# Substitutions in a minibinder against HmuV

The surface this binder covers combines helices and loops, with hydrophobic side chains set among polar groups and several arginines. It belongs to HmuV, a hemin import ATP-binding protein from Actinomycetes.

Target sequence: MRVEADGLGWDADGQVILSDVTTVLEPGAFTAVVGPNGSGKTTLLHLVAGLRRPARGLVRLDGVPVHALSARRRARQVALLEQHPDTTLEVTVRQVVALGRIPHVGRWPGARDPGAGLVEEAMRRVEVHHLADRSWASLSGGERQRTHLARALAQEPGLLLLDEPTNHLDLRHQIALLSSVSRLGLTTLAVLHDLDLAAAFCPRILVLSQGRLVAAGPTQGVLDGHLVEEVFGVRAAVTHTDRLRVAWSLPEGPTP

Starting binder, 64 residues: MLTRKELIELFKLINGMAPQNGFKITLATEDIDVELTYEEIEKISDEQQEKISKFLIKHLEKYK

In silico complex, binder last:
Amino acid sequence: MRVEADGLGWDADGQVILSDVTTVLEPGAFTAVVGPNGSGKTTLLHLVAGLRRPARGLVRLDGVPVHALSARRRARQVALLEQHPDTTLEVTVRQVVALGRIPHVGRWPGARDPGAGLVEEAMRRVEVHHLADRSWASLSGGERQRTHLARALAQEPGLLLLDEPTNHLDLRHQIALLSSVSRLGLTTLAVLHDLDLAAAFCPRILVLSQGRLVAAGPTQGVLDGHLVEEVFGVRAAVTHTDRLRVAWSLPEGPTP
Amino acid sequence: MLTRKELIELFKLINGMAPQNGFKITLATEDIDVELTYEEIEKISDEQQEKISKFLIKHLEKYK
């Protein structure tokens, strides 16, 4: 799915939160959104999702304004993963993933739809199919987050939106989650706080500062020590060894 | 019959998002077309609550 943001602006309580954000996500691109807290990252994600109407500009999904889509059509095309939802219901992993099929109920004549096969495949793609009959309550946070990714995949989306998807996960689960996303081949926009994870997993990057898009493009061409220091106020080495790496430095001292 | 609390929990799972002021969430099927804020879910009629509950319970049981 091609995503176009054109002159996006958003205001809250008379303050400008986003100003003139223009960018394109190419089909199948895995793009990170990075920036300091309060730079407008989550707001951009919500505008692209169609959860908020922009004050200025618009978002197009494959040429169609996102707000021209019905709720059902939008739910079939856009999957969002933003939170750590919990439930008191006794549900299995398979049942949680199957919630992603709701936008498709009634598309198929009769009682049979391909949903059961798509639910199983979604679980396999994120490596939770061995947990399918496990209680949701028995999962670790990492297992729950991968289950949520499978639920999103069960929607059969053209666009995957991830808001801090690695938050509160240990390193192993962060890597497992982002590795799963990178293999999907879906147009993906992910808000990430860890620049080294963005460098490792996201071939493209958007850099926000004070509500403005200050850099965009191939991550290797965008991330450098000057940008990291200017935007984040942190000295960092940006290198390419086996992969693009970002290593922050302690505050000013002797350097090699 | 799902309680309103349980409905809100499931809607959070379905939409993959936290409740926020002014955000609308969806449960849209052939027979049910709901685009409501979390605040509006609290105010649905008992008839709507029952209809949505029966759909969600049936859907979950299908994948048990």

All structures and outcomes here are computed from models of the interface, not measured. Each design modifies the incumbent, the best binder so far, and substitutions are always in the binder.

## Design 1: glutamate 35 to aspartate

Strand residue Glu35 touches target Ala71 and forms a salt bridge with target Arg74. Is aspartate likely to reinforce the interaction?

Result: No, it is predicted to stay much as it is. Asp35 loses the bridge and only grazes Ala71. The starting binder remains the incumbent.

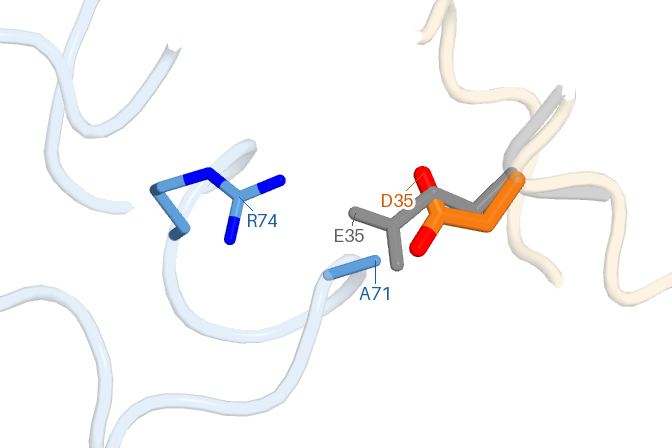
Glutamate 35 (gray) to aspartate (orange), with target Ala71 and Arg74 in blue. Throughout, dashed lines are the polar contacts of just the one model drawn; some don't hold up in repeat predictions, and the text doesn't count them.

## Design 2: glutamate 35 to methionine

Does replacing that same partner of target Arg74 with uncharged methionine make a better or a worse binder?

Result: Neither; the prediction is comparable. Met35 merely brushes target Ala71 and Arg74, suggesting that the salt bridge is dispensable.

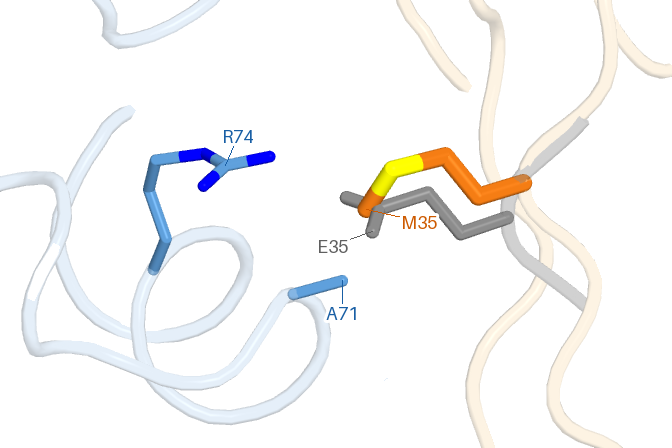
Glutamate 35 to methionine, beside target Ala71 and Arg74.

## Design 3: isoleucine 14 to valine, glutamate 35 to lysine

Ile14, in the first helix, rests against target Leu99 and Ile102, while Glu35 pairs with target Arg74. Will valine and lysine, respectively, engage the target more strongly?

Result: No, far less strongly in the model. Val14 keeps Leu99 but loses Ile102, and Lys35 finds no stable partner. Reduced hydrophobic contact and repulsion from Arg74 are both plausible causes, which this design cannot separate.

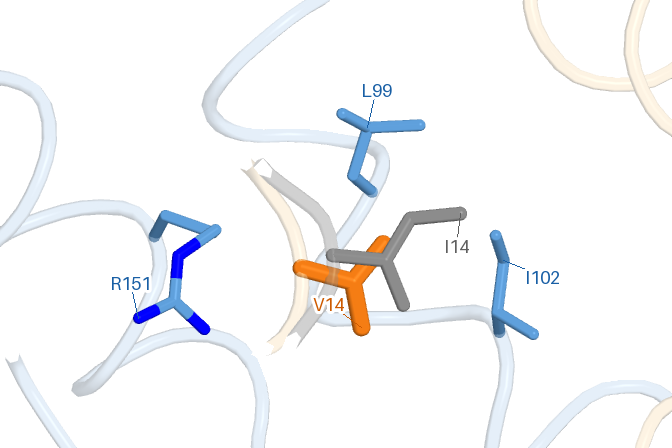
Isoleucine 14 to valine, with target Leu99, Ile102 and Arg151.

## Design 4: glutamate 9 to proline, leucine 60 to alanine

Glu9, in the first helix, hydrogen-bonds to target Thr87 and Thr88; Leu60, in the third, contacts target Gln95. Are these substitutions likely to reinforce the interaction?

Result: No, they are predicted to undermine it. Ala60 still holds Gln95, but Pro9 loses the hydrogen bonds and may distort its helix. Neither substitution is isolated here.

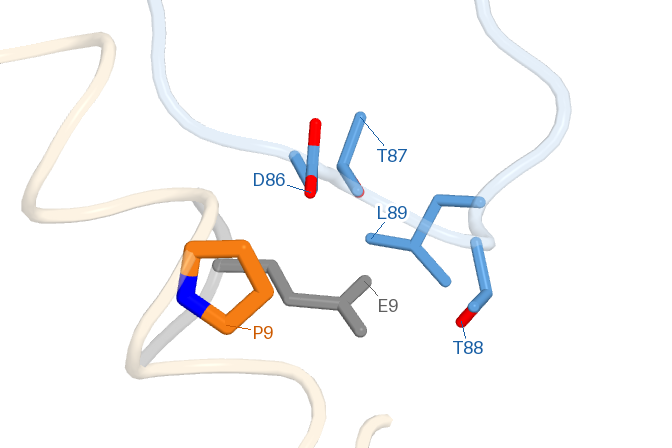
Glutamate 9 to proline, near target Thr87 and Thr88.

## Design 5: glutamate 35 to tryptophan

Does tryptophan, where Glu35 meets target Ala71 and Arg74, make a better or a worse binder?

Result: A worse binder, by prediction. Trp35 hardly reaches either residue, and binder Thr29, Glu30 and His59 lose contacts. Since aspartate and methionine are tolerated, bulk may be the problem.

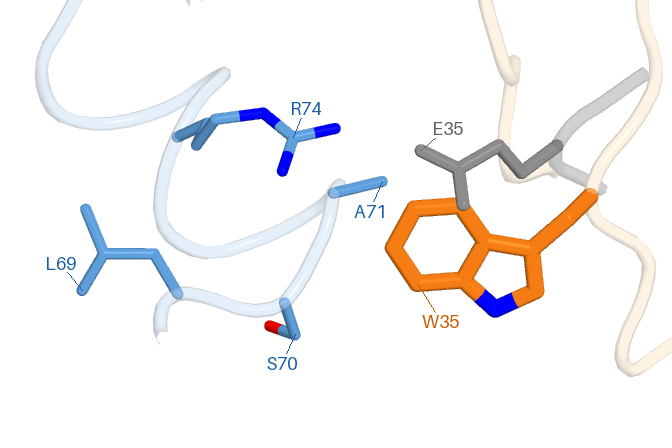
Glutamate 35 to tryptophan, with target Leu69, Ser70, Ala71 and Arg74.

## Design 6: aspartate 31 to serine

Loop residue Asp31 has no lasting contact with the target. Will serine let the binder engage more strongly?

Result: No, about as strongly in the model. Ser31 also finds no partner, perhaps because both side chains are short.

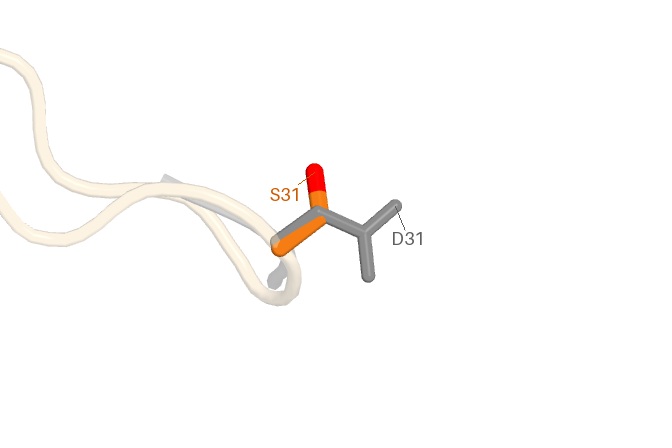
Aspartate 31 to serine, with no target residue near enough to show.

## Design 7: lysine 12 to alanine, aspartate 31 to glutamate

Lys12, in the first helix, skims target Pro85, and Asp31 is unengaged. Are alanine and glutamate likely to reinforce the interaction?

Result: Yes, it is predicted to be reinforced, and both substitutions enter the new incumbent. Ala12 still only skims Pro85, but Glu31 reaches target Val105. Binder Glu30 gains a salt bridge to target Arg76 and a backbone hydrogen bond with Val105. The longer side chain may help seat the loop, although Ala12 could also contribute.

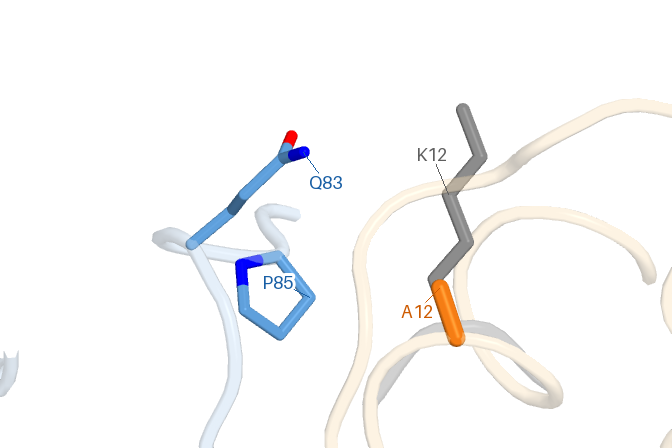
Lysine 12 to alanine, near target Gln83 and Pro85.

## Design 8: glutamate 6 to lysine

Glu6, in the first helix, leans on target Leu89. Does reversing its charge make a better or a worse binder?

Result: Neither; predicted binding stays comparable. Lys6 also leans on Leu89, so the contact probably relies on the carbon chain both residues offer.

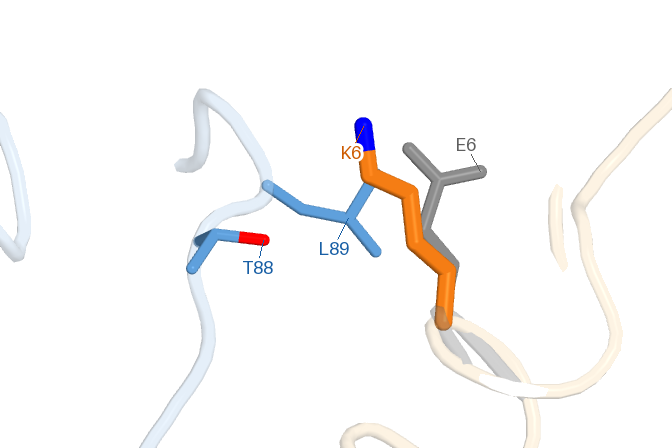
Glutamate 6 to lysine, beside target Thr88 and Leu89.

## Design 9: glutamate 9 to methionine

Glu9 hydrogen-bonds to the side chains of target Thr87 and Thr88, and to the latter's backbone. Will methionine engage them more strongly?

Result: No, the binder is expected to engage less strongly. Met9 touches Thr87 without those bonds. Proline loses them too, which suggests this site wants a hydrogen-bond acceptor.

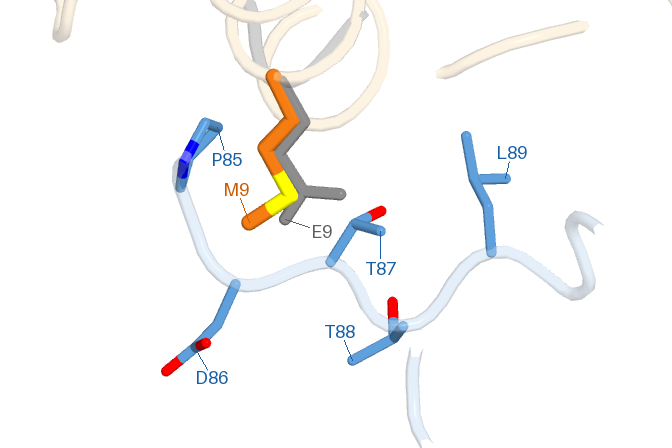
Glutamate 9 to methionine, along the target loop from Pro85 to Leu89.

## Design 10: leucine 10 to glutamine

Leu10, in the first helix, lies against target Leu89. Is glutamine likely to reinforce the interaction?

Result: No, the prediction changes little. Gln10 keeps Leu89 and adds a hydrogen bond to target Thr87, perhaps just offsetting the cost of burying a polar group.

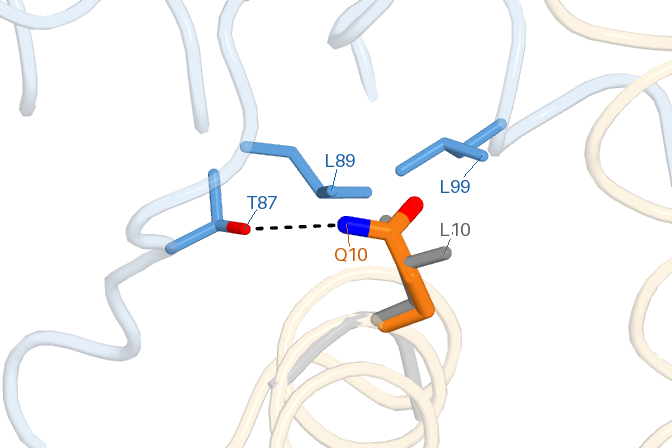
Leucine 10 to glutamine, with target Thr87, Leu89 and Leu99.

## Design 11: methionine 17 to lysine

Loop residue Met17 nestles among target Leu51, Leu80 and Glu82. Does lysine make a better or a worse binder?

Result: Neither, according to the model. Lys17 keeps these contacts and forms a salt bridge with Glu82, whose benefit may be spent stripping water from the charges.

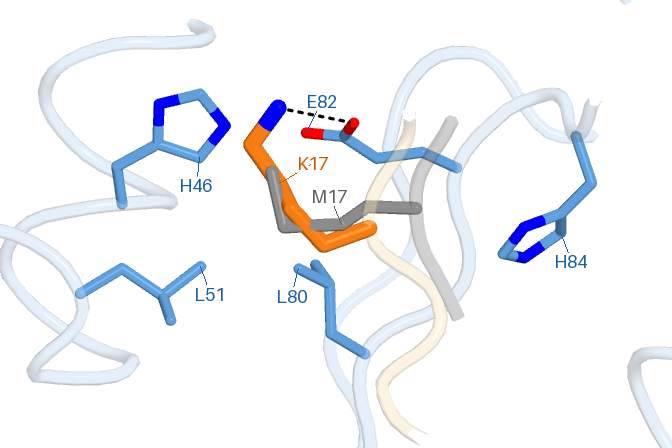
Methionine 17 to lysine, among target Leu51, Leu80 and Glu82.

## Design 12: phenylalanine 23 to leucine

Loop residue Phe23 covers target His46, Leu51 and Arg52. Will leucine let the binder engage more strongly?

Result: No, about as strongly, by prediction. Leu23 gives up His46 but keeps the others, so a smaller hydrophobic group seems sufficient.

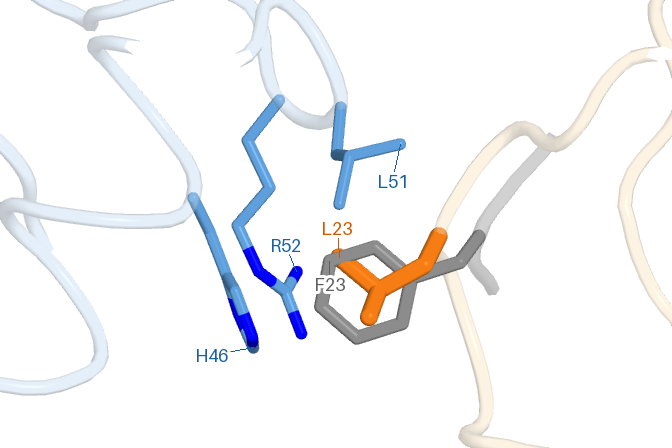
Phenylalanine 23 to leucine, with target His46, Leu51 and Arg52.

## Design 13: glutamate 30 to proline

Loop residue Glu30 forms salt bridges with target Arg72 and Arg76 and a backbone hydrogen bond with target Val105. Is proline likely to reinforce the interaction?

Result: No, it is expected to stay much the same. Pro30 loses those bonds but sits against target Arg72, Val105 and Gly106. The contacts do not readily explain why the losses cost so little.

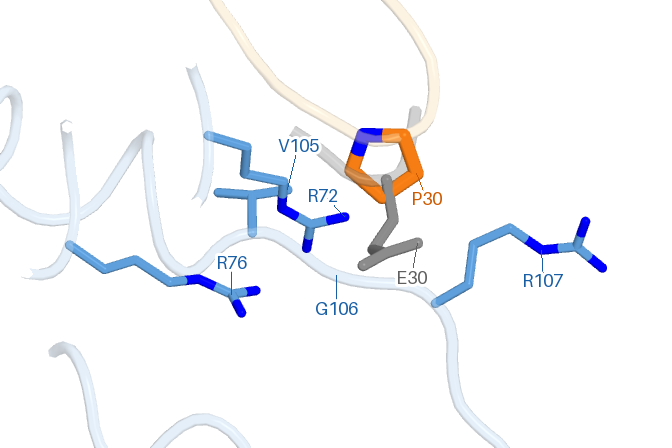
Glutamate 30 to proline, with target Arg72, Arg76, Val105 and Gly106.

## Design 14: threonine 29 to serine

In the same loop, Thr29 touches target Ile102 and Val105, and its backbone hydrogen-bonds to target Arg72. Does serine make a better or a worse binder?

Result: A better binder in the model, and the new incumbent. Ser29 leaves Ile102 and the Arg72 bond, resting on target Pro103 and Val105, while binder Glu31 gains target Gly106. Removing a methyl group may let the loop settle more snugly.

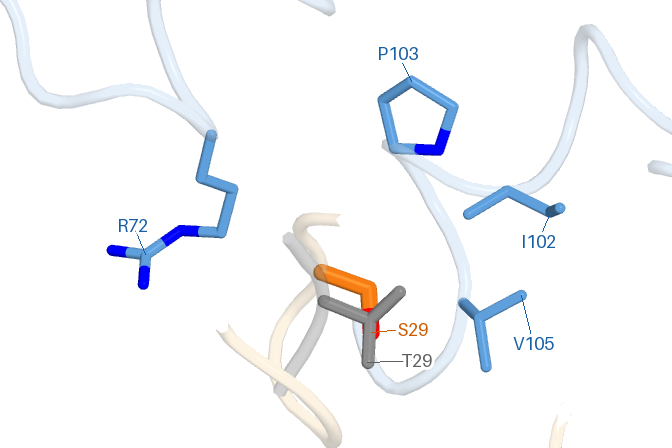
Threonine 29 to serine, with target Arg72, Ile102, Pro103 and Val105.

## Design 15: glycine 16 to histidine

Gly16, just past the first helix, shares a backbone hydrogen bond with target Glu82. Will histidine engage the target more strongly?

Result: No, the prediction is weaker binding. Yet His16 keeps that bond, touches target Leu81 and Pro85, and hydrogen-bonds to target His148 and the backbone of Glu82 and Gln83. These gains do not explain the outcome; the loop may need a conformation that favors glycine.

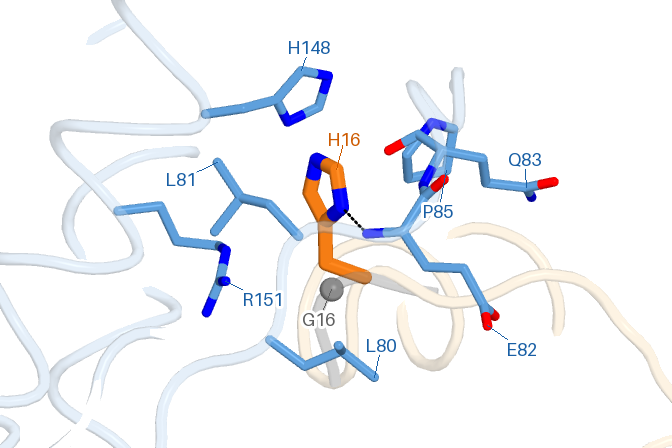
Glycine 16 to histidine, among target Leu81, Glu82, Gln83, Pro85 and His148.

## Design 16: serine 29 to phenylalanine

Ser29 rests on target Pro103 and Val105. Is phenylalanine likely to reinforce the interaction?

Result: No, it is predicted to undermine it severely. Phe29 only grazes target Arg72 and Ile102, while binder Leu27 loses Ile102 and binder Glu30 loses Arg72. The ring probably displaces the loop, consistent with a preference for small side chains.

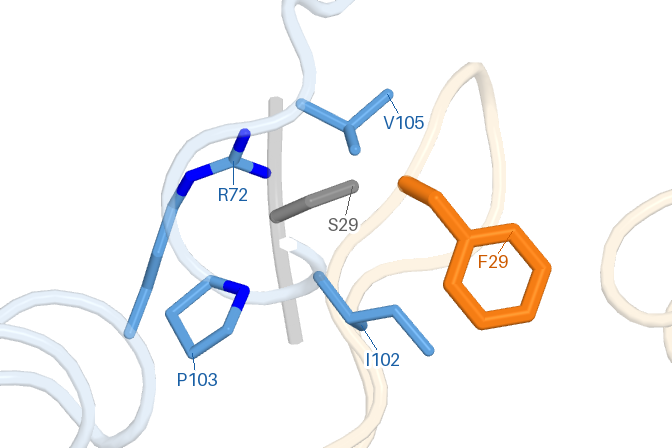
Serine 29 to phenylalanine, with target Arg72, Ile102, Pro103 and Val105.

## Design 17: phenylalanine 23 to leucine, alanine 28 to serine

Phe23 covers target His46, Leu51 and Arg52; strand residue Ala28 touches target Ala71 and Arg72. Do these substitutions make a better or a worse binder?

Result: Neither; the prediction is comparable and the incumbent stays. Leu23 again loses His46, and Ser28 preserves alanine's contacts, presumably because it is similarly small.

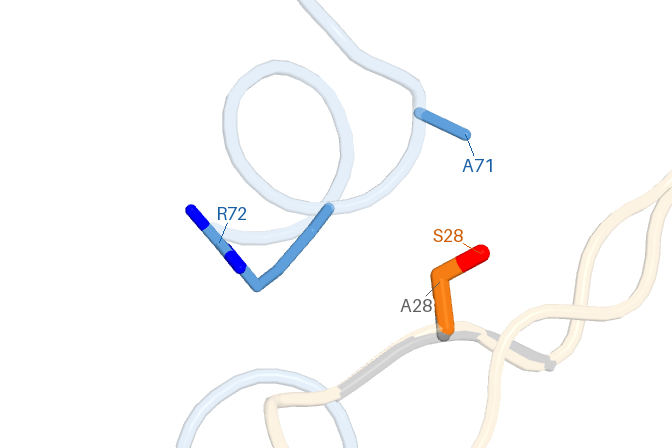
Alanine 28 to serine, beside target Ala71 and Arg72.

## What does this target want?

Design 14 is the best overall and is predicted to bind far better than the start. It carries lysine 12 to alanine, threonine 29 to serine and aspartate 31 to glutamate.

Final sequence: MLTRKELIELFALINGMAPQNGFKITLASEEIDVELTYEEIEKISDEQQEKISKFLIKHLEKYK

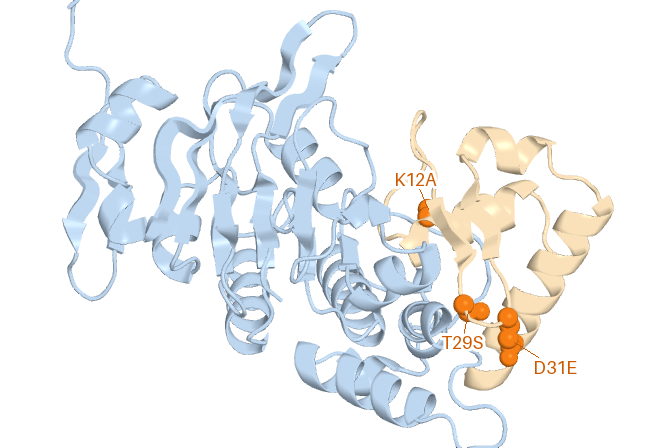
The final complex, with the target pale blue, the binder pale orange and substituted side chains as orange spheres.

The predictions favor hydrophobic cover over target Leu99 and Ile102, supplied by binder Leu13, Ile14, Leu27 and Phe55. Binder His59 and Tyr63, never varied, extend the interface around target Ala98.

They also favor glutamate at binder position 9 to bond with the target's threonines, glycine at 16, and a small residue at 29. Glutamate at 31, tested only with Ala12, is long enough to reach target Val105. Positions 6, 10, 17, 23, 28 and 30 tolerate the substitutions tried, and 35 accepts aspartate or methionine.

The models disfavor the bulky rings tried at 16, 29 and 35, loss of the hydrogen bonds at 9, and Val14 combined with Lys35. An added hydrogen bond or salt bridge does not by itself ensure better predicted binding.